# Side-chain substitutions in an antibody against RNA polymerase subunit omega

The antibody Fv studied here covered a largely helical surface of the DNA-directed RNA polymerase omega subunit from Pseudomonadota, where nonpolar patches lie among basic side chains.

Target sequence: MARVTVEDCLEHVANRFELVMVATKRARDIAVRGEQPLVEWENDKPTVVALREIAQGLITPEMLDKD

Starting design: VH: EVQLVQSGAEVKKPGSSVKVSCKASGYTFSGVYYSWVRQAPGQGLEWMGEIFTYNGDTYYAQKFQGRVTITADESTSTAYMELSSLRSEDTAVYYCARDWEGIVPFAYWGQGTLVTVSS VL: NFMLTQPHSVSESPGKTVTISCTRSSGRIKKHATQWYQQRPGSAPTTVIYRNDKKPSGVPDRFSGSIDSSSNSASLTISGLKTEDEADYYCQSSGSGPPDHVFGGGTKLTVL

Predicted complex (target, then binder):
């Protein structure tokens, strides 16, 4: 919960709606498609792992929109 | 609870197109993956493609590339699948399905739409 | 760009245990999540296992999922078989890279 905040994520995405979109798309990639997390799992749900990646600037909207 | 209600059964001639709708209700959140999966009579499940409704990104199985188009209308919570150049082997039940929380693929399924292609 | 191979049919008596296998042809089974779906005749599939071993709410405890890295396979185990478990069962997994969602060929479970 306190390990990652919306404010931390908003340094790297435009707004809360974009945050939800990026986190959802990324969480599916790591949970379903076998993409490697760029951070440790730490027993977090895939959506929390994705939020931690976003908060650290490791995953950005541009990286997911290149299709 | 999430419900996916699909359009009714269709009978089509070879060479024509079919468009099936899938209306979602009972759950709201931004960014949903909708998939289309078909099942020929007596056969298994076959994934056709998906759409991420937030930005409209689509992904299609190689087998259907060029014949299938998946779209969505967020304002009505409805996904669509159009399959063109129909052949008799396209006779199948077509299902829509959506993820739950982005981590359970194909978590909710529509009732299926029978499309019969006959000459 | 991979296949999931299941036995075509399995049968077992009520009260017994059955295991349905799902062998992945390429890529590591544990790298990709494996799901299991139950389909009764005339009905749409429903989820019984997701992400290898997790159960949605409402799925009985007698259903369990597992994976085995050495055989590169997933398994659905149903203990205490009941006649209502008679259905087709499909495993599903995904590939790396471009989205590729693959279902196994399906297994018809008969409860005698």
């Amino acid at each position: 919960m306190a390990r990652v905040t919306v404010e931390d994520c908003l340094e790297h995405v435009a707004n809360r709606f974009e945050l939800v979109m990026v986190a959802t798309k990324r969480a599916r990639d790591i949970a379903v498609r076998g993409e490697q997390p760029l951070v440790e799992w730490e027993n977090d749900k895939p959506t929390v792992v994705a939020l931690r990646e976003i908060a650290q600037g490791l995953i950005t909207p541009e990286m997911l929109d290149k299709d | 609870e999430v419900q996916l209600v699909q359009s009714g059964a269709e009978v089509k001639k070879p060479g024509s197109s079919v468009k099936v709708s899938c209306k979602a209700s009972g759950y709201t959140f931004s960014g949903v993956y909708y998939s289309w999966v078909r099942q020929a009579p007596g056969q298994g499940l076959e994934w056709m493609g998906e759409i991420f409704t937030y930005n409209g990104d689509t992904y299609y199985a190689q087998k259907f590339q060029g014949r299938v188009t998946i779209t969505a209308d967020e304002s009505t919570s409805t996904a669509y699948m159009e399959l063109s150049s129909l052949r008799s082997e396209d006779t199948a039940v077509y299902y829509c399905a959506r993820d739950w929380e982005g981590i359970v693929p194909f978590a909710y399924w529509g009732q299926g739409t029978l499309v019969t292609v006959s000459s | 760009n991979f296949m999931l191979t299941q036995p075509h049919s399995v049968s077992e008596s009520p009260g017994k245990t059955v295991t349905i296998s799902c062998t992945r042809s390429s890529g590591r089974i544990k790298k990709h999540a494996t799901q299991w779906y139950q389909q009764r005749p005339g009905s749409a599939p429903t989820t019984v296992i997701y992400r290898n071993d997790k159960k949605p709410s409402g799925v009985p405890d007698r259903f369990s999922g597992s994976i085995d890295s050495s055989s590169n396979s997933a398994s659905l185990t149903i203990s205490g078989l009941k006649t209502e478990d008679e259905a087709d069962y499909y495993c599903q997994s995904s590939g790396s890279g471009p989205p590729d969602h693959v279902f196994g060929g399906g297994t018809k479970l008969t409860v005698l």

All structures and binding outcomes below came from computation rather than experiment. Numbering is sequential along each chain; binder residues carry VH or VL, and unprefixed residues belong to the target.

Initially, VH F52 and VH Y54 covered the helix around M21, while VH E50 and VH D99 formed salt bridges with R28. CDR-H3 also reached A31, V32 and P46, and VL met the loop at R33 and G34.

## Round 1: VH I103→Y and VL H32→Y

This pair raised predicted affinity greatly over the start and became the current lead. In CDR-H3, VH Y103 lay against A31 and P46, as isoleucine had. In CDR-L1, VL Y32 traded a backbone hydrogen bond to R33 for packing against that residue, while VL S94 lost contact with V32. Broader aromatic surfaces may have helped, but neither substitution was tested alone.

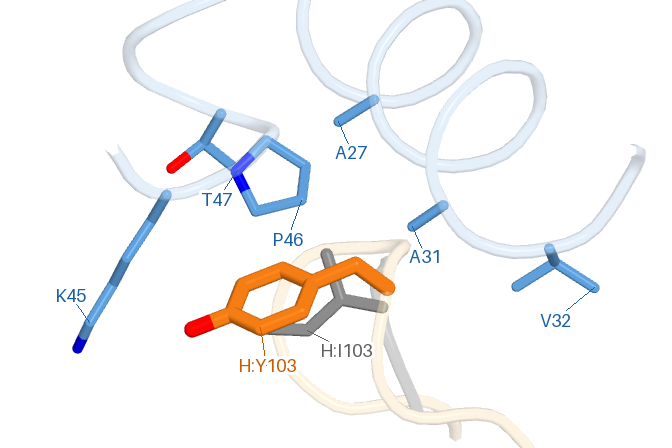
VH I103→Y beside A31, K45 and P46, with the old side chain gray, the new one orange and target residues blue. Dashes in these pictures mark polar contacts in a single prediction; the discussion ignores those that don't recur across predictions.

## Round 2: VH F52→Y and VH Y54→I

The predicted outcome for target engagement was a large loss, so the current lead stayed. In CDR-H2, VH F52 had rested on M21 and K25, and VH Y54 on F17, E18 and M21. The variant could not be placed reliably. An added hydroxyl or a missing ring may have spoiled the fit around M21.

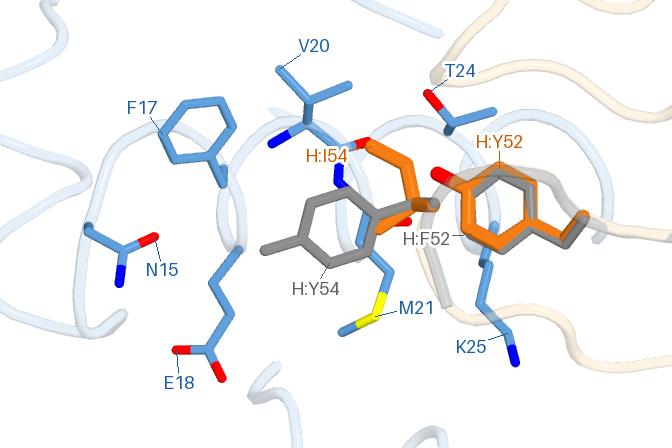
VH F52→Y and VH Y54→I overlaid on the earlier pose, near F17, M21 and K25.

## Round 3: VH S30→G and VH V32→T

Set against the current lead, this variant was superior in predicted binding, and both substitutions were kept. Neither CDR-H1 position touched the target consistently, before or after. VH Y54 gained contact with V20, perhaps through a loop adjustment, but the contacts offered no direct explanation.

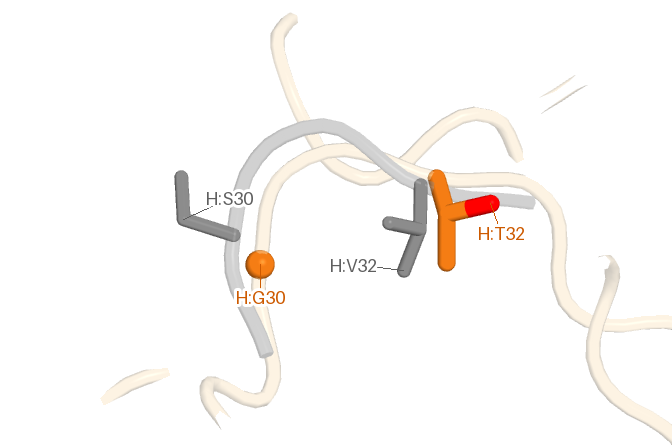
VH S30→G and VH V32→T, with no target residue close enough to draw.

## Round 4: VH N55→F and VL P98→E

The computed effect on binding was strongly negative, and the pair was dropped. VH N55 had leaned on M21, while VL P98 in CDR-L3 only grazed R33. No dependable pose emerged, leaving crowding by phenylalanine and loss of proline's rigidity as conjectures.

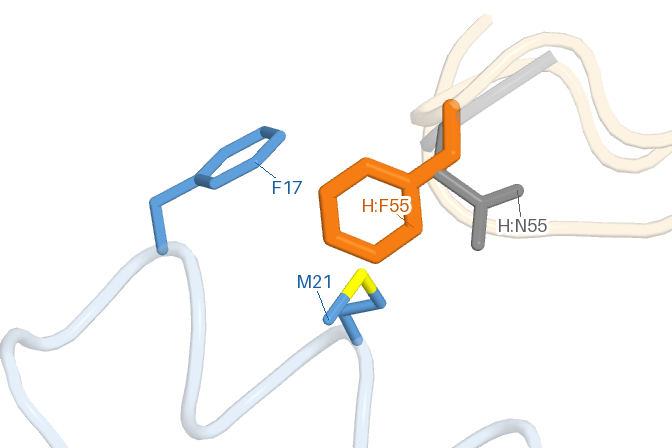
VH N55→F overlaid on the earlier pose, near F17 and M21.

## Round 5: VH F52→T and VH P105→W

With these substitutions, the complex was predicted to form far less readily, and neither was kept. VH F52 had covered M21, T24 and K25, and VH P105 had sat against V32. The new arrangement was uncertain. Threonine may have been too small for the first site, or tryptophan too large for the second.

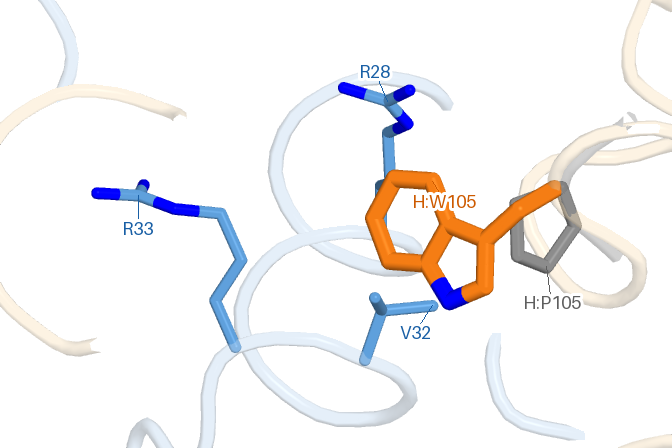
VH P105→W overlaid on the earlier pose, near R28, V32 and R33.

## Round 6: VH P105→W and VL G97→Q

This variant was expected to bind much more weakly than the current lead and was set aside. The proline had met V32, and the backbone of VL G97 had hydrogen-bonded to R33; their replacements could not be located with confidence. A second loss involving VH W105 cast suspicion on its bulk, although CDR-L3 might also have needed glycine's flexibility.

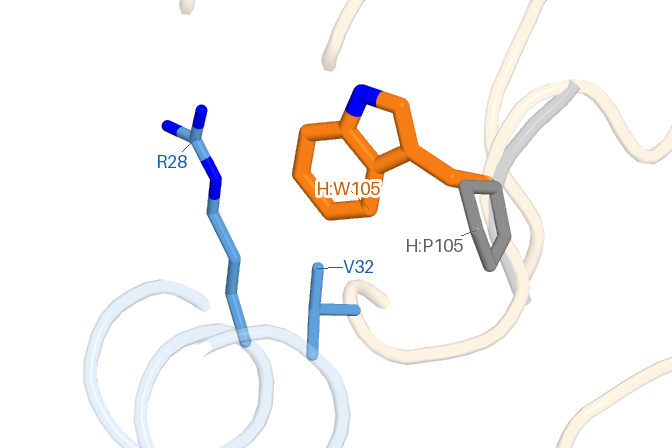
VH P105→W beside R28 and V32.

## Round 7: VH Y33→D and VL R51→Y

Predicted affinity went down, and the current lead stood. VH D33 replaced tyrosine's packing against R28 with a salt bridge, and VL Y51 in CDR-L2 kept the P46 contact while adding A31. Hydrogen bonds appeared elsewhere, to D65, T47 and A31, but CDR-H2 lost packing against V20, M21 and T24. The new polar contacts, which carry a desolvation cost, may not have repaid that loss.

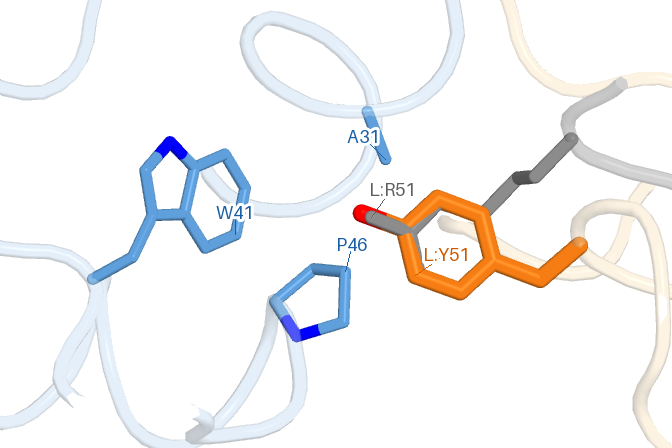
VL R51→Y beside A31, W41 and P46.

## Round 8: VH G31→N and VH Y54→I

The modelled outcome for engagement was a steep loss, and the pair was discarded. VH G31 had only brushed T24, whereas VH Y54 had spanned F17, V20 and M21. The variant had no trustworthy pose, but the parallel with round 2 suggested that branched isoleucine replaced the flat ring poorly.

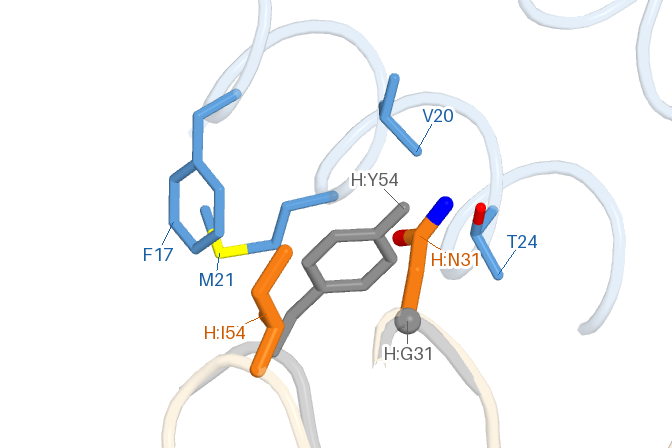
VH G31→N and VH Y54→I overlaid on the earlier pose, near F17, V20, M21 and T24.

## Round 9: VH Y54→L and VL K31→Q

Compared with the current lead, this variant was far inferior in computed binding and was not kept. VH L54 held none of tyrosine's contacts with F17, V20 and M21. VL Q31 exchanged lysine's packing against G34 for a backbone-to-backbone hydrogen bond with Q36. Hydrophobicity alone again seemed insufficient at VH position 54.

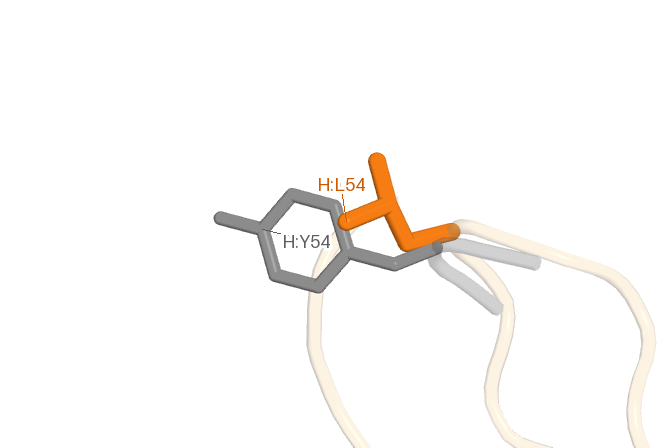
VH Y54→L, with the old binder overlaid on the new pose and no target residue close enough to draw.

## Round 10: VH D57→R and VL Y32→M

The predicted effect on binding was positive, and this variant became the current lead. VH D57 in CDR-H2 had lacked a steady partner, whereas arginine hydrogen-bonded to the backbone of L64, D65 and D67. VH Y59 also settled against D67, and VL M32 retained the R33 contact while adding G34. Arginine's reach and charge plausibly suited the target's acidic C-terminal end, although flexible methionine may have contributed too.

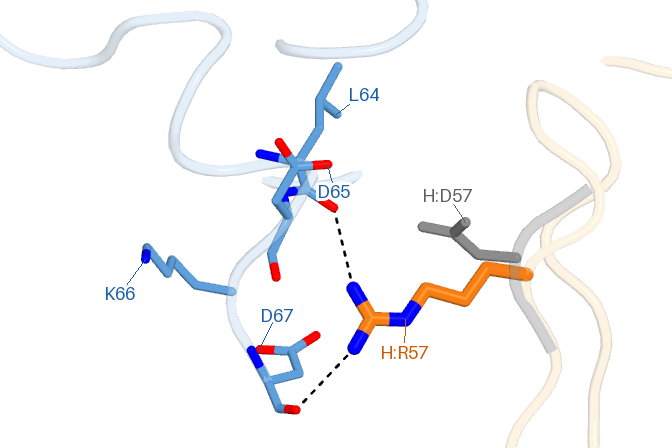
VH D57→R beside L64, D65, K66 and D67.

## Round 11: VH Y103→R and VL S96→R

With two added arginines, the complex was expected to form much less readily, so both were dropped. VH Y103 had been touching A27, A31, K45 and P46, while VL S96 skimmed R33. No reliable pose was found, but repulsion from K45 or R33 was a plausible cause.

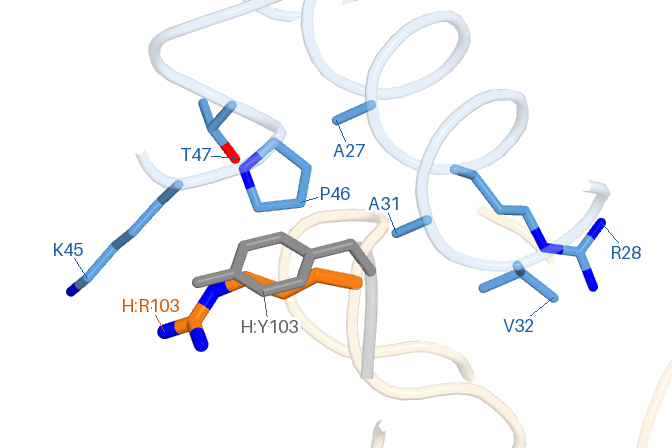
VH Y103→R beside A27, A31, K45 and P46.

## Round 12: VH E101→Y and VH Y103→N

Far weaker binding was predicted for this variant, leaving the current lead in place. The substitutions removed both the salt bridge from VH E101 to K45 and the ring that lay against that lysine. Either loss could have mattered, and the new geometry remained unresolved.

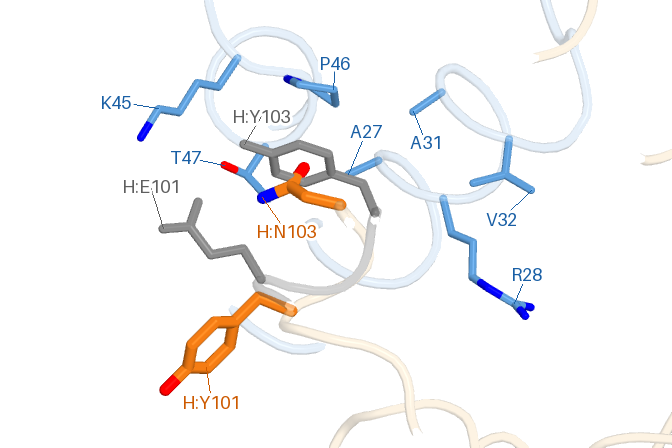
VH E101→Y and VH Y103→N beside A31, K45 and P46.

## Round 13: VH Y33→L and VH T53→L

Predicted affinity fell sharply, and neither leucine was retained. VH Y33 had rested against R28, while VH T53 had no consistent target contact. The variant's placement was uncertain, but leucine could not have offered the cation–π attraction that an aromatic ring can give arginine.

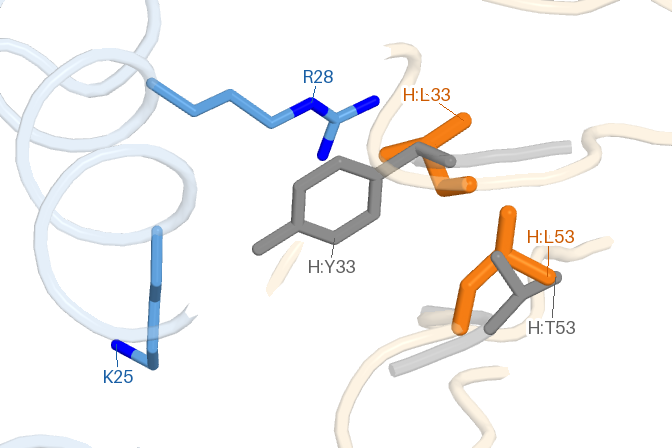
VH Y33→L and VH T53→L overlaid on the earlier pose, near K25 and R28.

## Round 14: VH Y103→G and VL A33→S

The computed outcome was a large loss of engagement, and the current lead remained. Where tyrosine had covered A27, A31, K45 and P46, glycine merely grazed R28, A31 and V32. VL S33 replaced alanine's faint contacts with a hydrogen bond to the A31 backbone, apparently too little to offset the missing ring.

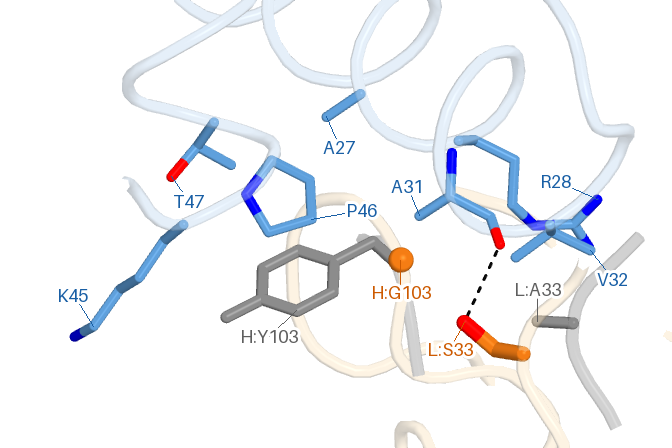
VH Y103→G and VL A33→S beside A27, A31, V32 and P46.

## Round 15: VH D99→F and VH Y103→W

Against the current lead, modelled binding was far inferior, and the pair was rejected. Phenylalanine removed the salt bridge from VH D99 to R28, while tryptophan enlarged the ring that had fitted beside A27 and A31. Without a dependable pose, lost charge pairing could not be distinguished from crowding.

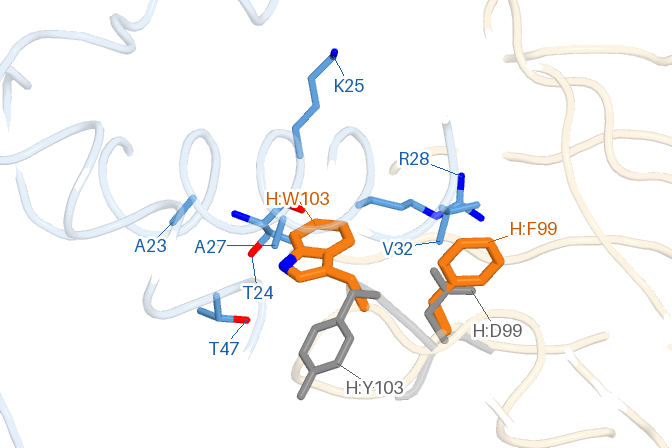
VH D99→F and VH Y103→W overlaid on the earlier pose, near A27, R28 and V32.

## Round 16: VH Y33→E and VL M32→H

The predicted effect on binding was strongly negative, and neither substitution was kept. The tyrosine had contacted R28, and the methionine R33 and G34; the new contacts could not be established. As in round 7, an acid may have been a poor replacement for the ring, since R28 already had two acidic partners.

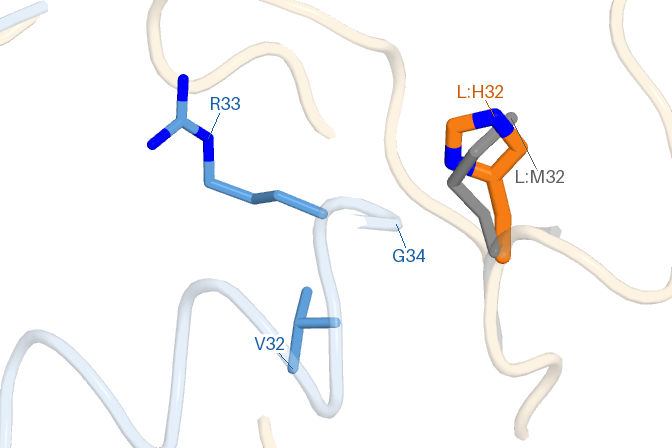
VL M32→H overlaid on the earlier pose, near V32, R33 and G34.

## The resulting design

The round 10 variant was best overall, with far better predicted binding than the start and a moderately confident interface. It carried VH S30→G, VH V32→T, VH D57→R, VH I103→Y and VL H32→M.

Final design: VH: EVQLVQSGAEVKKPGSSVKVSCKASGYTFGGTYYSWVRQAPGQGLEWMGEIFTYNGRTYYAQKFQGRVTITADESTSTAYMELSSLRSEDTAVYYCARDWEGYVPFAYWGQGTLVTVSS VL: NFMLTQPHSVSESPGKTVTISCTRSSGRIKKMATQWYQQRPGSAPTTVIYRNDKKPSGVPDRFSGSIDSSSNSASLTISGLKTEDEADYYCQSSGSGPPDHVFGGGTKLTVL

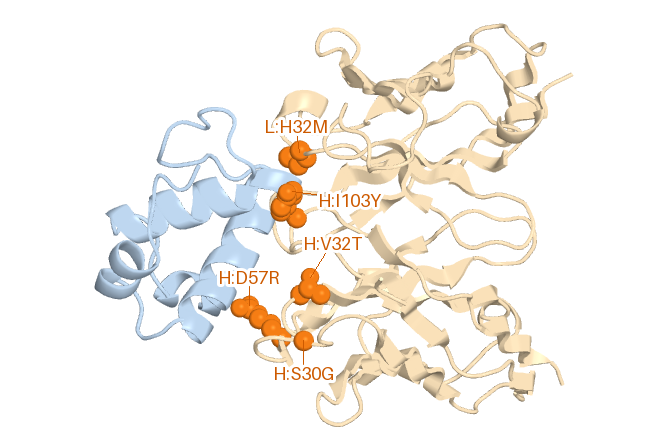
The final complex, with the target pale blue, the binder pale orange and side chains differing from the start as orange spheres.

## What this target wants from a binder

Because substitutions came in pairs, preferences at single positions remained inferences. The predictions favored aromatic packing along the helix: VH F52 and VH Y54 around M21, VH Y33 against R28, and VH Y103 between A31 and P46. Around those rings, they favored acids at VH positions 99 and 101, facing R28 and K45, alongside the unvaried VH E50, and arginine at VH position 57 toward the C-terminal end. Compact VH P105 suited V32, while VL M32 and VL G97 suited the loop at R33.

The predictions disfavored replacing the VH rings with aliphatic, small or charged side chains, putting bulky aromatics at VH positions 55, 99, 101 or 105, and adding positive charge near K45 and R33. Extra hydrogen bonds did not rescue variants that gave up aromatic packing on the helix.